# Antibody Fv variants against a LigA subunit domain protein

The target is an extradiol ring-cleavage dioxygenase LigAB LigA subunit domain-containing protein from Alteromonadaceae.

Target sequence: MNDLLVKFLIAMDKDEKLKQQYVSDPKGTAEAFGLSDEDVQICAKNDVAAIKNRCEAEGADNLEISHSK

Starting Fv, numbered sequentially along each chain: VH: QITLKESGPTLVKPTQTLTLTCTFSGFSLSTKGIMLSWIRQPPGKALEWLASIRGSDRKFYNPSLKSRLTVTKDTSKNQVVLTMTNMDPVDTATYYCARIDSFRFDYWGQGTLVTVSS VL: DIQMTQSPSSLSTSVGDRVTITCRASQDGVYFVAWYQQKPGKAPKLLIYDNSYLQSGVASRFSGSGSGTDFTFTISSLQPEDVATYFCQQQYFGTVTFGQGTKLEIK

Modelled complex:
């Protein structure tokens, strides 16, 4: 798994505290986790299509994008 | 070919400030998932991460050393610079520059031994 | 901060033996562990990333596993060139921590 955005999604799927932190502050949480500026913007804009494409490229097609609530 | 090389003084007196430069080639700090980090290793001891920096200038520091550390970059020269203040003999170590790609250090410099002694 | 505690701190065994080294995280939040080999006078070399994935160009006798707080590194059949110190590593919220290392020797 080379994609840091996909790693962030995996971590949130396994960590409810991280997920709740993300819901309350998507940009700040993505920055603190260490995402690139581009991926921080993908998260901040809730760009579901970009997230889905990134997951597919890493073979994580079935990863739930539940963080976009 | 990806390379990293540390440069700077090999002998520093107690209380002085250490400045180390990492010169890298073969990649860009602007590439997704890439950070450049400083790690030190006292002789015969464990690795200790010091700081990381992104192409966006986002910085991360070891919390126990944060007050002593500054990391900066000069992208035009492919350089990252570490400054560590108030050096002490316990800071004697080999200092490495290394590349993080997605939470792993895939390329390392050869390291430079810095001795802190009067 | 999340501490990574390795065991054993040193190990002496025979060529062909199976070697197992563990890292235990002090708390939850560790999802991606890497393992490194370091020979005297050299920088560490990445062997395993994301708990169980083999780095390109690394021999298949090296493997990793684990989740939660317990992570394991294995050499299936020890070779003479595997004499080294081995470290685990994790990153959480930009903070990197290494295990203290395991020195591996051959009898």
């Amino acid at each position: 798994m080379n994609d840091l955005l996909v790693k962030f999604l995996i971590a949130m799927d396994k960590d409810e505290k991280l997920k709740q932190q993300y819901v309350s502050d998507p940009k700040g949480t993505a920055e603190a986790f260490g995402l690139s500026d581009e991926d921080v913007q993908i998260c901040a804009k809730n760009d579901v299509a970009a997230i889905k494409n990134r997951c597919e490229a890493e073979g994580a097609d079935n990863l739930e994008i539940s963080h976009s609530k | 070919q990806i390379t990293l090389k540390e440069s700077g003084p090999t002998l520093v007196k107690p209380t002085q400030t250490l400045t180390l430069t990492c010169t890298f080639s073969g990649f860009s700090l602007s590439t997704k998932g890439i950070m450049l980090s400083w790690i030190r290793q006292p002789p015969g001891k464990a690795l200790e991460w010091l700081a990381s920096i992104r192409g966006s200038d986002r910085k991360f520091y070891n919390p126990s050393l944060k007050s002593r550390l500054t990391v900066t970059k000069d992208t035009s020269k492919n350089q990252v610079v570490l400054t560590m203040t108030n050096m002490d003999p316990v800071d004697t170590a080999t200092y490495y520059c290394a590349r993080i790609d997605s939470f792993r250090f895939d390329y390392w410099g050869q390291g430079t031994l810095v001795t802190v002694s009067s | 901060d999340i501490q990574m505690t390795q065991s054993p701190s040193s190990l002496s065994t025979s060529v062909g033996d199976r070697v197992t080294i563990t890292c235990r995280a002090s708390q939850d939040g560790v999802y991606f562990v890497a393992w490194y080999q370091q020979k005297p006078g050299k920088a560490p070399k990445l062997l395993i990333y994301d708990n169980s994935y083999l780095q390109s160009g690394v021999a298949s006798r090296f493997s990793g596993s684990g989740s939660g707080t317990d992570f394991t590194f294995t050499i299936s059949s020890l070779q003479p060139e595997d004499v080294a110190t081995y470290f685990c590593q994790q990153q959480y919220f930009g903070t990197v921590t290494f295990g203290q290392g395991t020195k591996l020797e051959i009898k």

Nothing here has been assayed; every structure and every effect on binding is a model's prediction.

## The CDR loops and the VL framework

With VH Lys32 to Arg, in CDR-H1, the binder is predicted to hold the target less firmly. Arginine keeps the positive charge but spreads it over a broader group. Neither this variant nor the starting Fv can be placed reliably on the target, so contacts cannot explain the loss. The start remains the parent, the best design so far and the one that receives the next mutation.

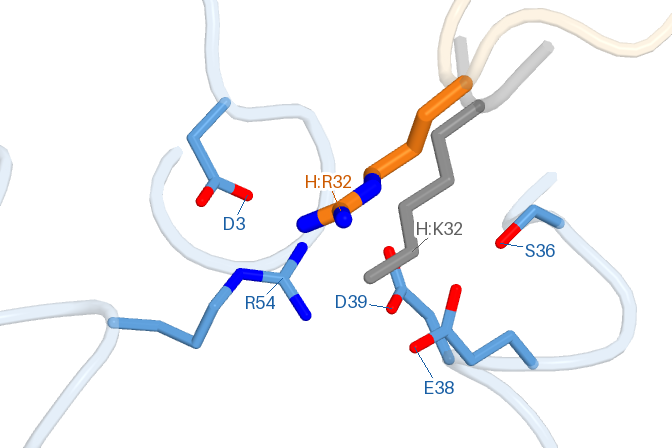
VH Lys32 to Arg, with the old side chain in gray, the new one in orange and target Asp3, Ser36, Glu38, Asp39 and Arg54 in blue. Here and below, any dashes link polar atoms that lie close in one sampled model; a bond that most other predictions lack is treated as absent in the text.

The variant VH Ser102 to Tyr, in CDR-H3, is predicted to be affinity-lowering. A small hydroxyl side chain becomes a large aromatic one. The loop may lack room for the ring, though there is no dependable structure to confirm it, and serine stays.

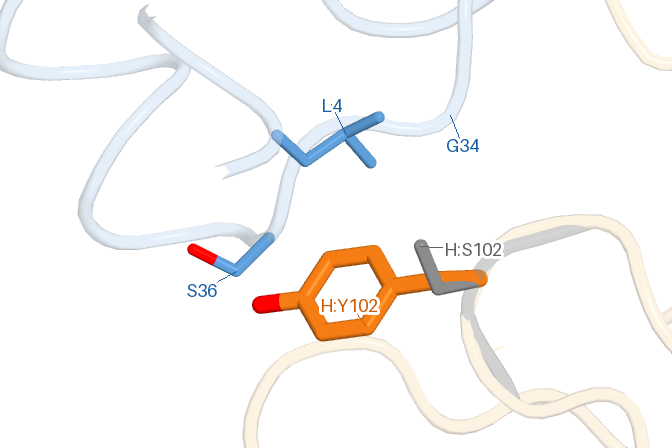
VH Ser102 to Tyr with target Leu4, Gly34 and Ser36, the parent overlaid on the variant's pose.

After VL Tyr49 to Leu, in the framework, computed binding is worse than the parent's. Leucine is hydrophobic but lacks the flat ring and hydroxyl, which might support the neighboring CDR-L2. The binding geometry is unresolved, and the mutation is dropped.

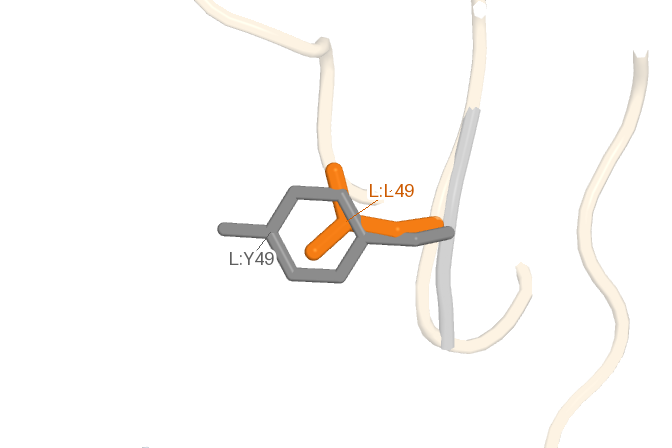
VL Tyr49 to Leu, the parent overlaid on the variant's pose, with no target residue near enough to draw.

With VH Arg104 to Ala in CDR-H3 and VL Phe93 to Met in CDR-L3, the modelled hold on the target is weaker. One mutation removes a long cationic side chain, and the other trades a rigid ring for a flexible thioether. Their effects cannot be separated, no trustworthy contacts emerge, and the pair is set aside.

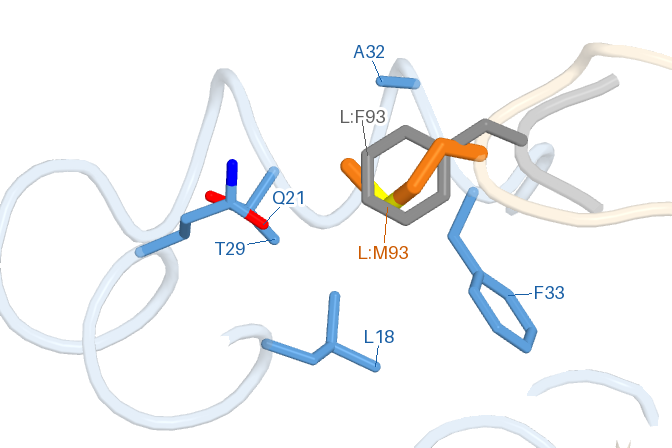
VL Phe93 to Met with target Leu18, Gln21, Thr29, Ala32 and Phe33.

The variant combining VH Ser56 to Lys in CDR-H2 with VL Phe93 to Trp is computed to lower affinity. Both side chains grow, and lysine adds a positive charge. Either could be responsible, since the placement on the target is still uncertain. The parent is unchanged.

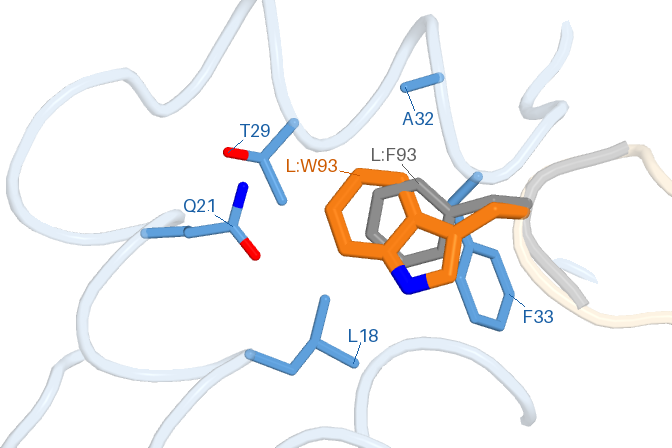
VL Phe93 to Trp with target Leu18, Gln21, Thr29, Ala32 and Phe33.

## CDR-H3 and the neighboring loops

After VH Ser102 to Asp, predicted binding is on par with the parent's. Unlike the parent, this variant has a well-defined pose, in which Asp102 rests against target Leu4. Together with the tyrosine result, this suggests that the position tolerates a small polar residue more readily than a bulky ring. A tie does not displace the parent, so serine stays.

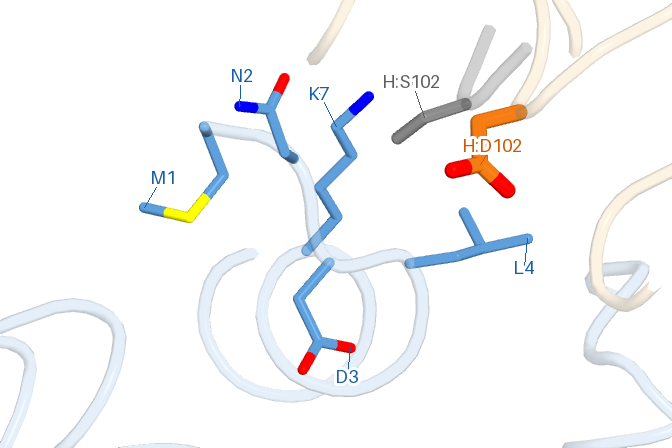
VH Ser102 to Asp with target Met1, Asn2, Asp3, Leu4 and Lys7.

With VL Asp50 to Ile, in CDR-L2, the binder is expected to grip the target less firmly. A branched hydrocarbon cannot form the salt bridges or hydrogen bonds open to a carboxylate. A lost polar interaction is plausible, although neither structure is reliable enough to show one. Aspartate is retained.

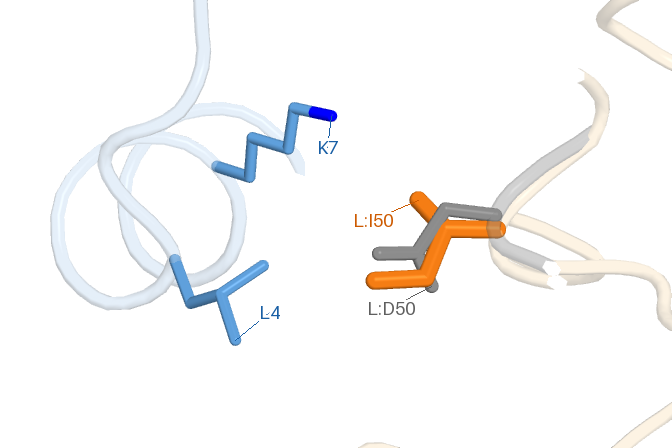
VL Asp50 to Ile with target Leu4 and Lys7, the parent overlaid on the variant's pose.

The variant pairing VH Arg104 to Glu with VL Tyr92 to Gln, in CDR-L3, is modelled as affinity-lowering. It reverses a charge in CDR-H3 and replaces an aromatic ring with an amide. Without a settled pose, the loss cannot be traced to either mutation, and neither is kept.

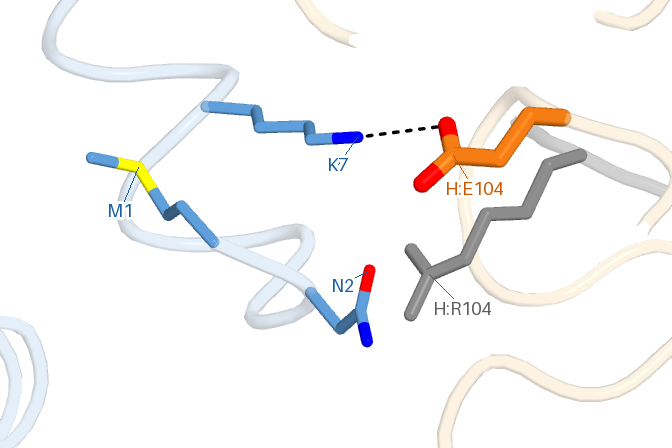
VH Arg104 to Glu with target Met1, Asn2 and Lys7.

After VH Ser56 to Ala and VH Arg104 to Ala, computed binding falls below the parent's. Both mutations remove hydrogen-bonding groups, and the pose remains undetermined. Every variant lacking Arg104 has fared worse, which hints that it is useful, but each also carries a second mutation. The parent stands.

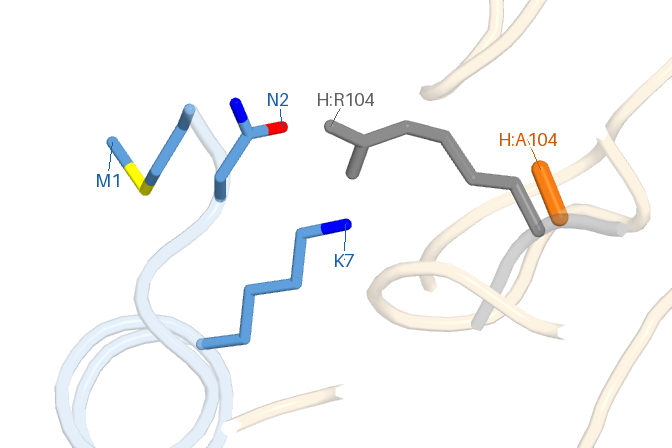
VH Arg104 to Ala with target Met1, Asn2 and Lys7.

## CDR-L3, CDR-L2 and CDR-H3

With VL Phe93 to Arg, the binder is predicted to hold the target more loosely. A hydrophobic ring gives way to a charged group that is costly to bury. The position may prefer a nonpolar residue, though this variant offers no reliable contacts to test that, and it is discarded.

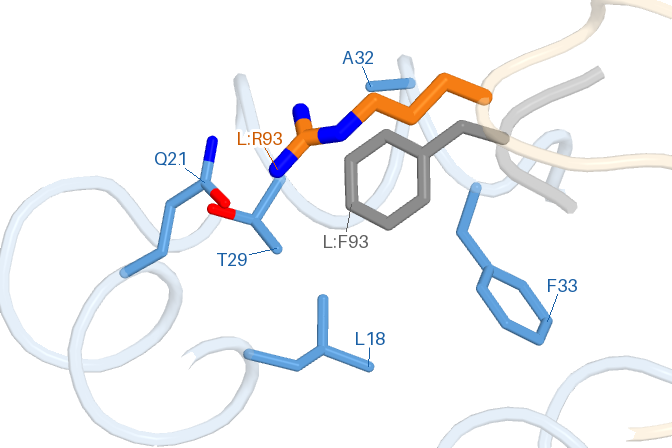
VL Phe93 to Arg with target Leu18, Gln21, Thr29, Ala32 and Phe33.

The variant VL Asp50 to Trp is expected to reduce affinity. Like isoleucine, tryptophan removes the negative charge and adds hydrophobic bulk. The modelled complex is too uncertain to distinguish crowding from the loss of charge, and aspartate stays.

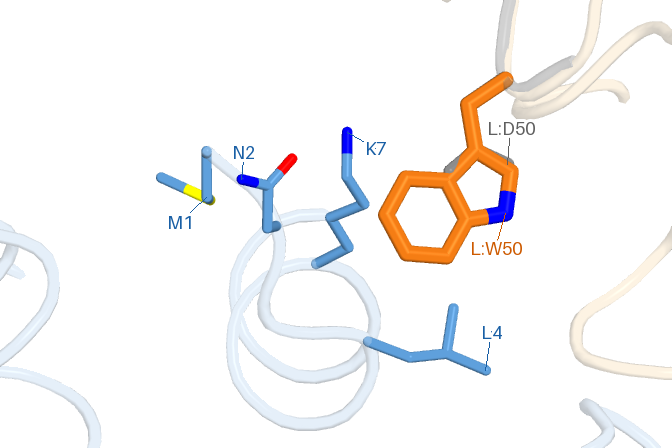
VL Asp50 to Trp with target Met1, Asn2, Leu4 and Lys7, the parent overlaid on the variant's pose.

After VL Asp50 to Gly, modelled binding is worse than the parent's. There is again no dependable pose, but glycine has no side chain, so excess bulk cannot explain all three losses at this position. The simplest inference is that the carboxylate itself matters, and the parent keeps it.

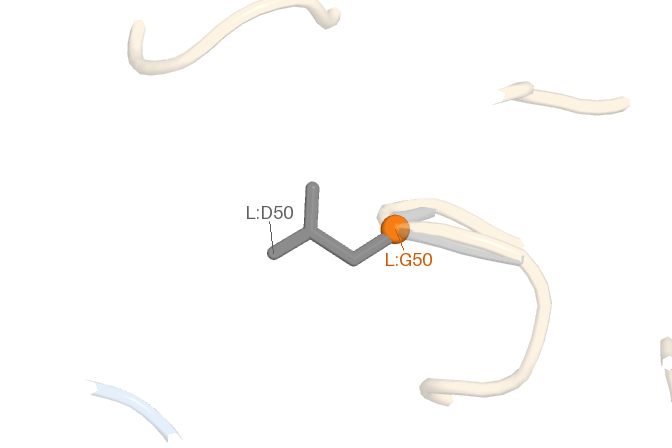
VL Asp50 to Gly, the parent overlaid on the variant's pose, with no target residue near enough to draw.

With VH Phe103 to Leu in CDR-H3 and VL Phe93 to Met, the binder is predicted to hold the target far more firmly. Where the parent has no settled placement, this variant sets VH Leu103 against target Phe33, and VL Met93 against target Leu18 and Gln21. Both mutations replace a rigid ring with a smaller, more adaptable hydrophobic side chain, which may let the loops seat more closely.

Neither mutation is tested alone, and Met93 has already appeared in a losing pair with VH Arg104 to Ala. The credit therefore belongs to the combination, which becomes the parent.

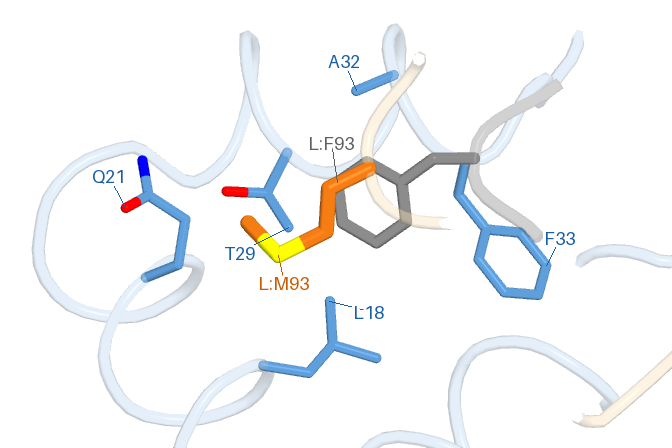
VL Phe93 to Met with target Leu18, Gln21, Thr29, Ala32 and Phe33.

## CDR-H1, CDR-L3 and CDR-H2

On this parent, the variant VH Lys32 to Arg is predicted to be affinity-enhancing. Lysine only grazes target Ser36, whereas arginine forms a salt bridge with target Glu38 and lies against target Arg54. That brings two positive charges close together, but the salt bridge and packing appear to outweigh the repulsion.

The pose also shifts. VH Met35 gains contact with target Gly34. VH Arg54 leaves target Glu31 and gives up its hydrogen bonds to the backbone of Glu31 and Leu35, instead bonding to the Gly34 backbone and touching Ser36. Some of the gain may come from this rearrangement. The same mutation is unfavorable in the starting Fv, so its value depends on the rest of the binder. Arg32 is carried forward.

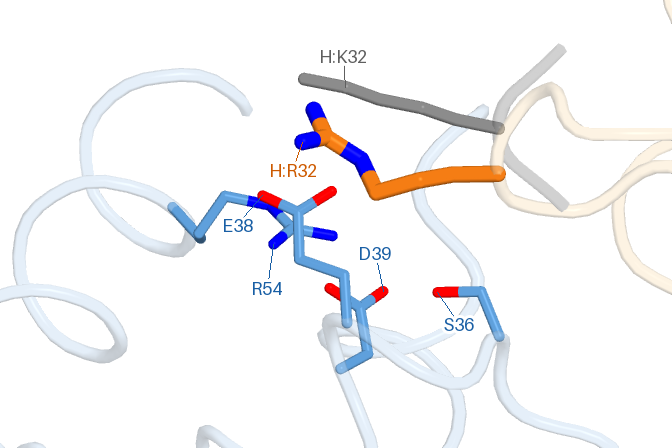
VH Lys32 to Arg with target Ser36, Glu38, Asp39 and Arg54, the parent overlaid on the variant's pose.

After VL Met93 to Trp, computed binding is far worse than the parent's. Methionine fits against a hydrophobic patch formed by target Leu18, Ala32 and Phe33. Tryptophan keeps Leu18 and Ala32 but exchanges Phe33 for the more polar Gln21 and Thr29, while VH Met35 loses contact with target Gly34. The rigid indole probably cannot settle where the slender methionine does, so touching more residues does not mean a better fit. Met93 stays.

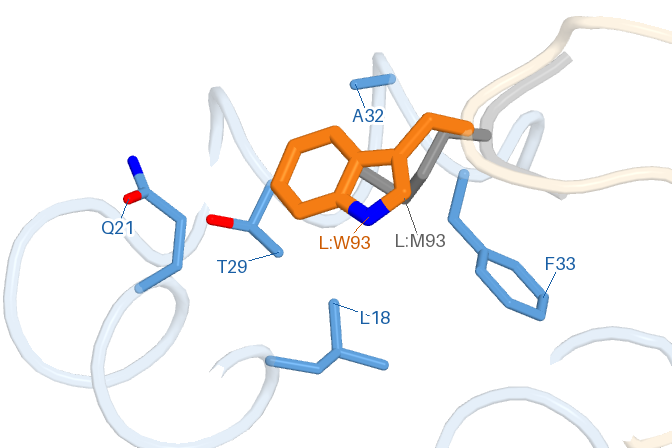
VL Met93 to Trp with target Leu18, Gln21, Thr29, Ala32 and Phe33.

With VL Tyr92 to Trp, the binder is expected to hold the target about as firmly as the parent does. Tyrosine makes only glancing contact with target Asp15 and Leu18, while tryptophan presses against both and reaches Ala11 and Phe33. Elsewhere, VL Tyr31 loses contact with target Ala11, VH Ser56 loses its hydrogen bond to target Asp37, and VL Gly94 loses its backbone hydrogen bond with target Ala32. The gains and losses seem to cancel, and tyrosine is kept.

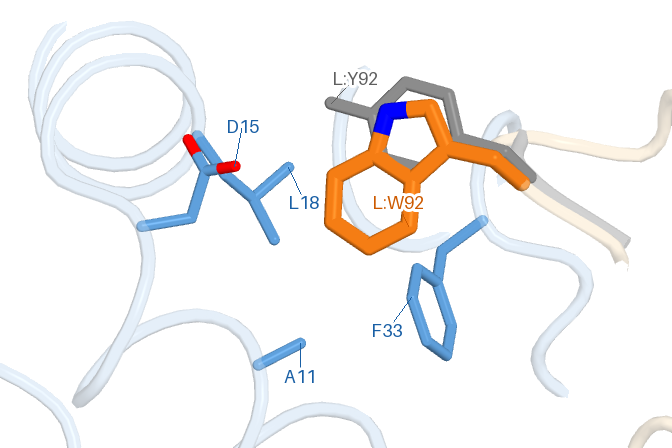
VL Tyr92 to Trp with target Ala11, Asp15, Leu18 and Phe33.

The variant VH Arg54 to Gln, in CDR-H2, is modelled as affinity-enhancing. The arginine hydrogen-bonds to the backbone of target Gly34 and leans on Ser36, whereas glutamine bonds to the backbone of both Gly34 and Leu35. A shorter, neutral amide may match this stretch of main chain better. The gain comes even though VH Ser56 loses its hydrogen bond to target Asp37 and VH Phe60 loses contact with target Gly34. Gln54 is carried forward.

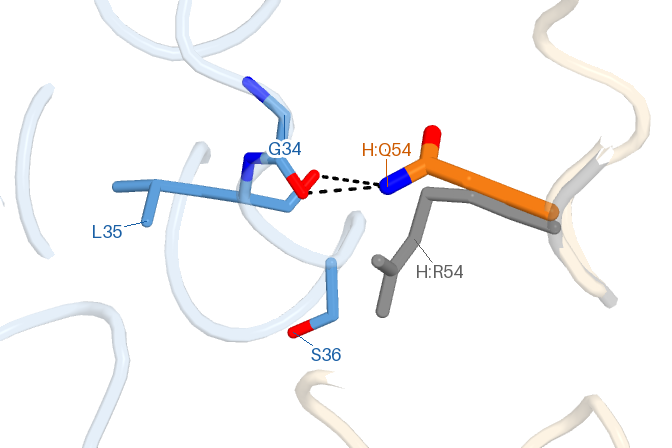
VH Arg54 to Gln with target Gly34, Leu35 and Ser36.

## The whole interface

The best design carries VH Lys32 to Arg, VH Arg54 to Gln, VH Phe103 to Leu and VL Phe93 to Met. It is predicted to bind far better than the start, and its interface is modelled with confidence.

Final Fv: VH: QITLKESGPTLVKPTQTLTLTCTFSGFSLSTRGIMLSWIRQPPGKALEWLASIQGSDRKFYNPSLKSRLTVTKDTSKNQVVLTMTNMDPVDTATYYCARIDSLRFDYWGQGTLVTVSS VL: DIQMTQSPSSLSTSVGDRVTITCRASQDGVYFVAWYQQKPGKAPKLLIYDNSYLQSGVASRFSGSGSGTDFTFTISSLQPEDVATYFCQQQYMGTVTFGQGTKLEIK

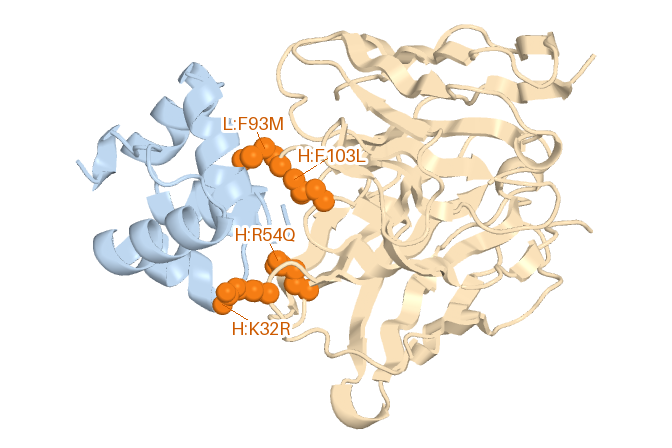
The final complex, with the target in pale blue, the binder in pale orange and the side chains that differ from the start as orange spheres.

The predictions favor medium-sized, nonaromatic hydrophobic residues at VL 93 and VH 103, taken as a pair. VL Met93 covers target Leu18, Ala32 and Phe33, while VH Leu103 now lies against target Leu4 and Lys7. Aromatic residues supply further contacts: VL Phe32 meets target Lys7 and Ile10, VH Phe60 meets target Ala32, and VL Tyr31 and Tyr92 both hydrogen-bond to target Asp15.

At the target's N-terminus, they favor aspartate at VL 50, which forms a salt bridge with Lys7 and bonds to the Met1 backbone. These contacts may explain why every replacement tried there fares worse. Target Asn2 takes hydrogen bonds from VH 102, where a small polar residue suits, and from VH Arg104, which seems worth keeping despite its closeness to target Lys7.

Along target residues 31 to 38, they favor a neutral amide at VH 54 for the backbone and arginines for the acidic side chains. VH Arg32 pairs with target Glu38, and VH Arg58, never varied here, pairs with target Glu31 and Asp37.

The predictions argue against tryptophan or arginine at VL 93, tyrosine at VH 102, leucine at VL 49 and loss of the carboxylate at VL 50. Of these, only tryptophan at VL 93 is tested on a reliably placed parent, so it is the firmest warning.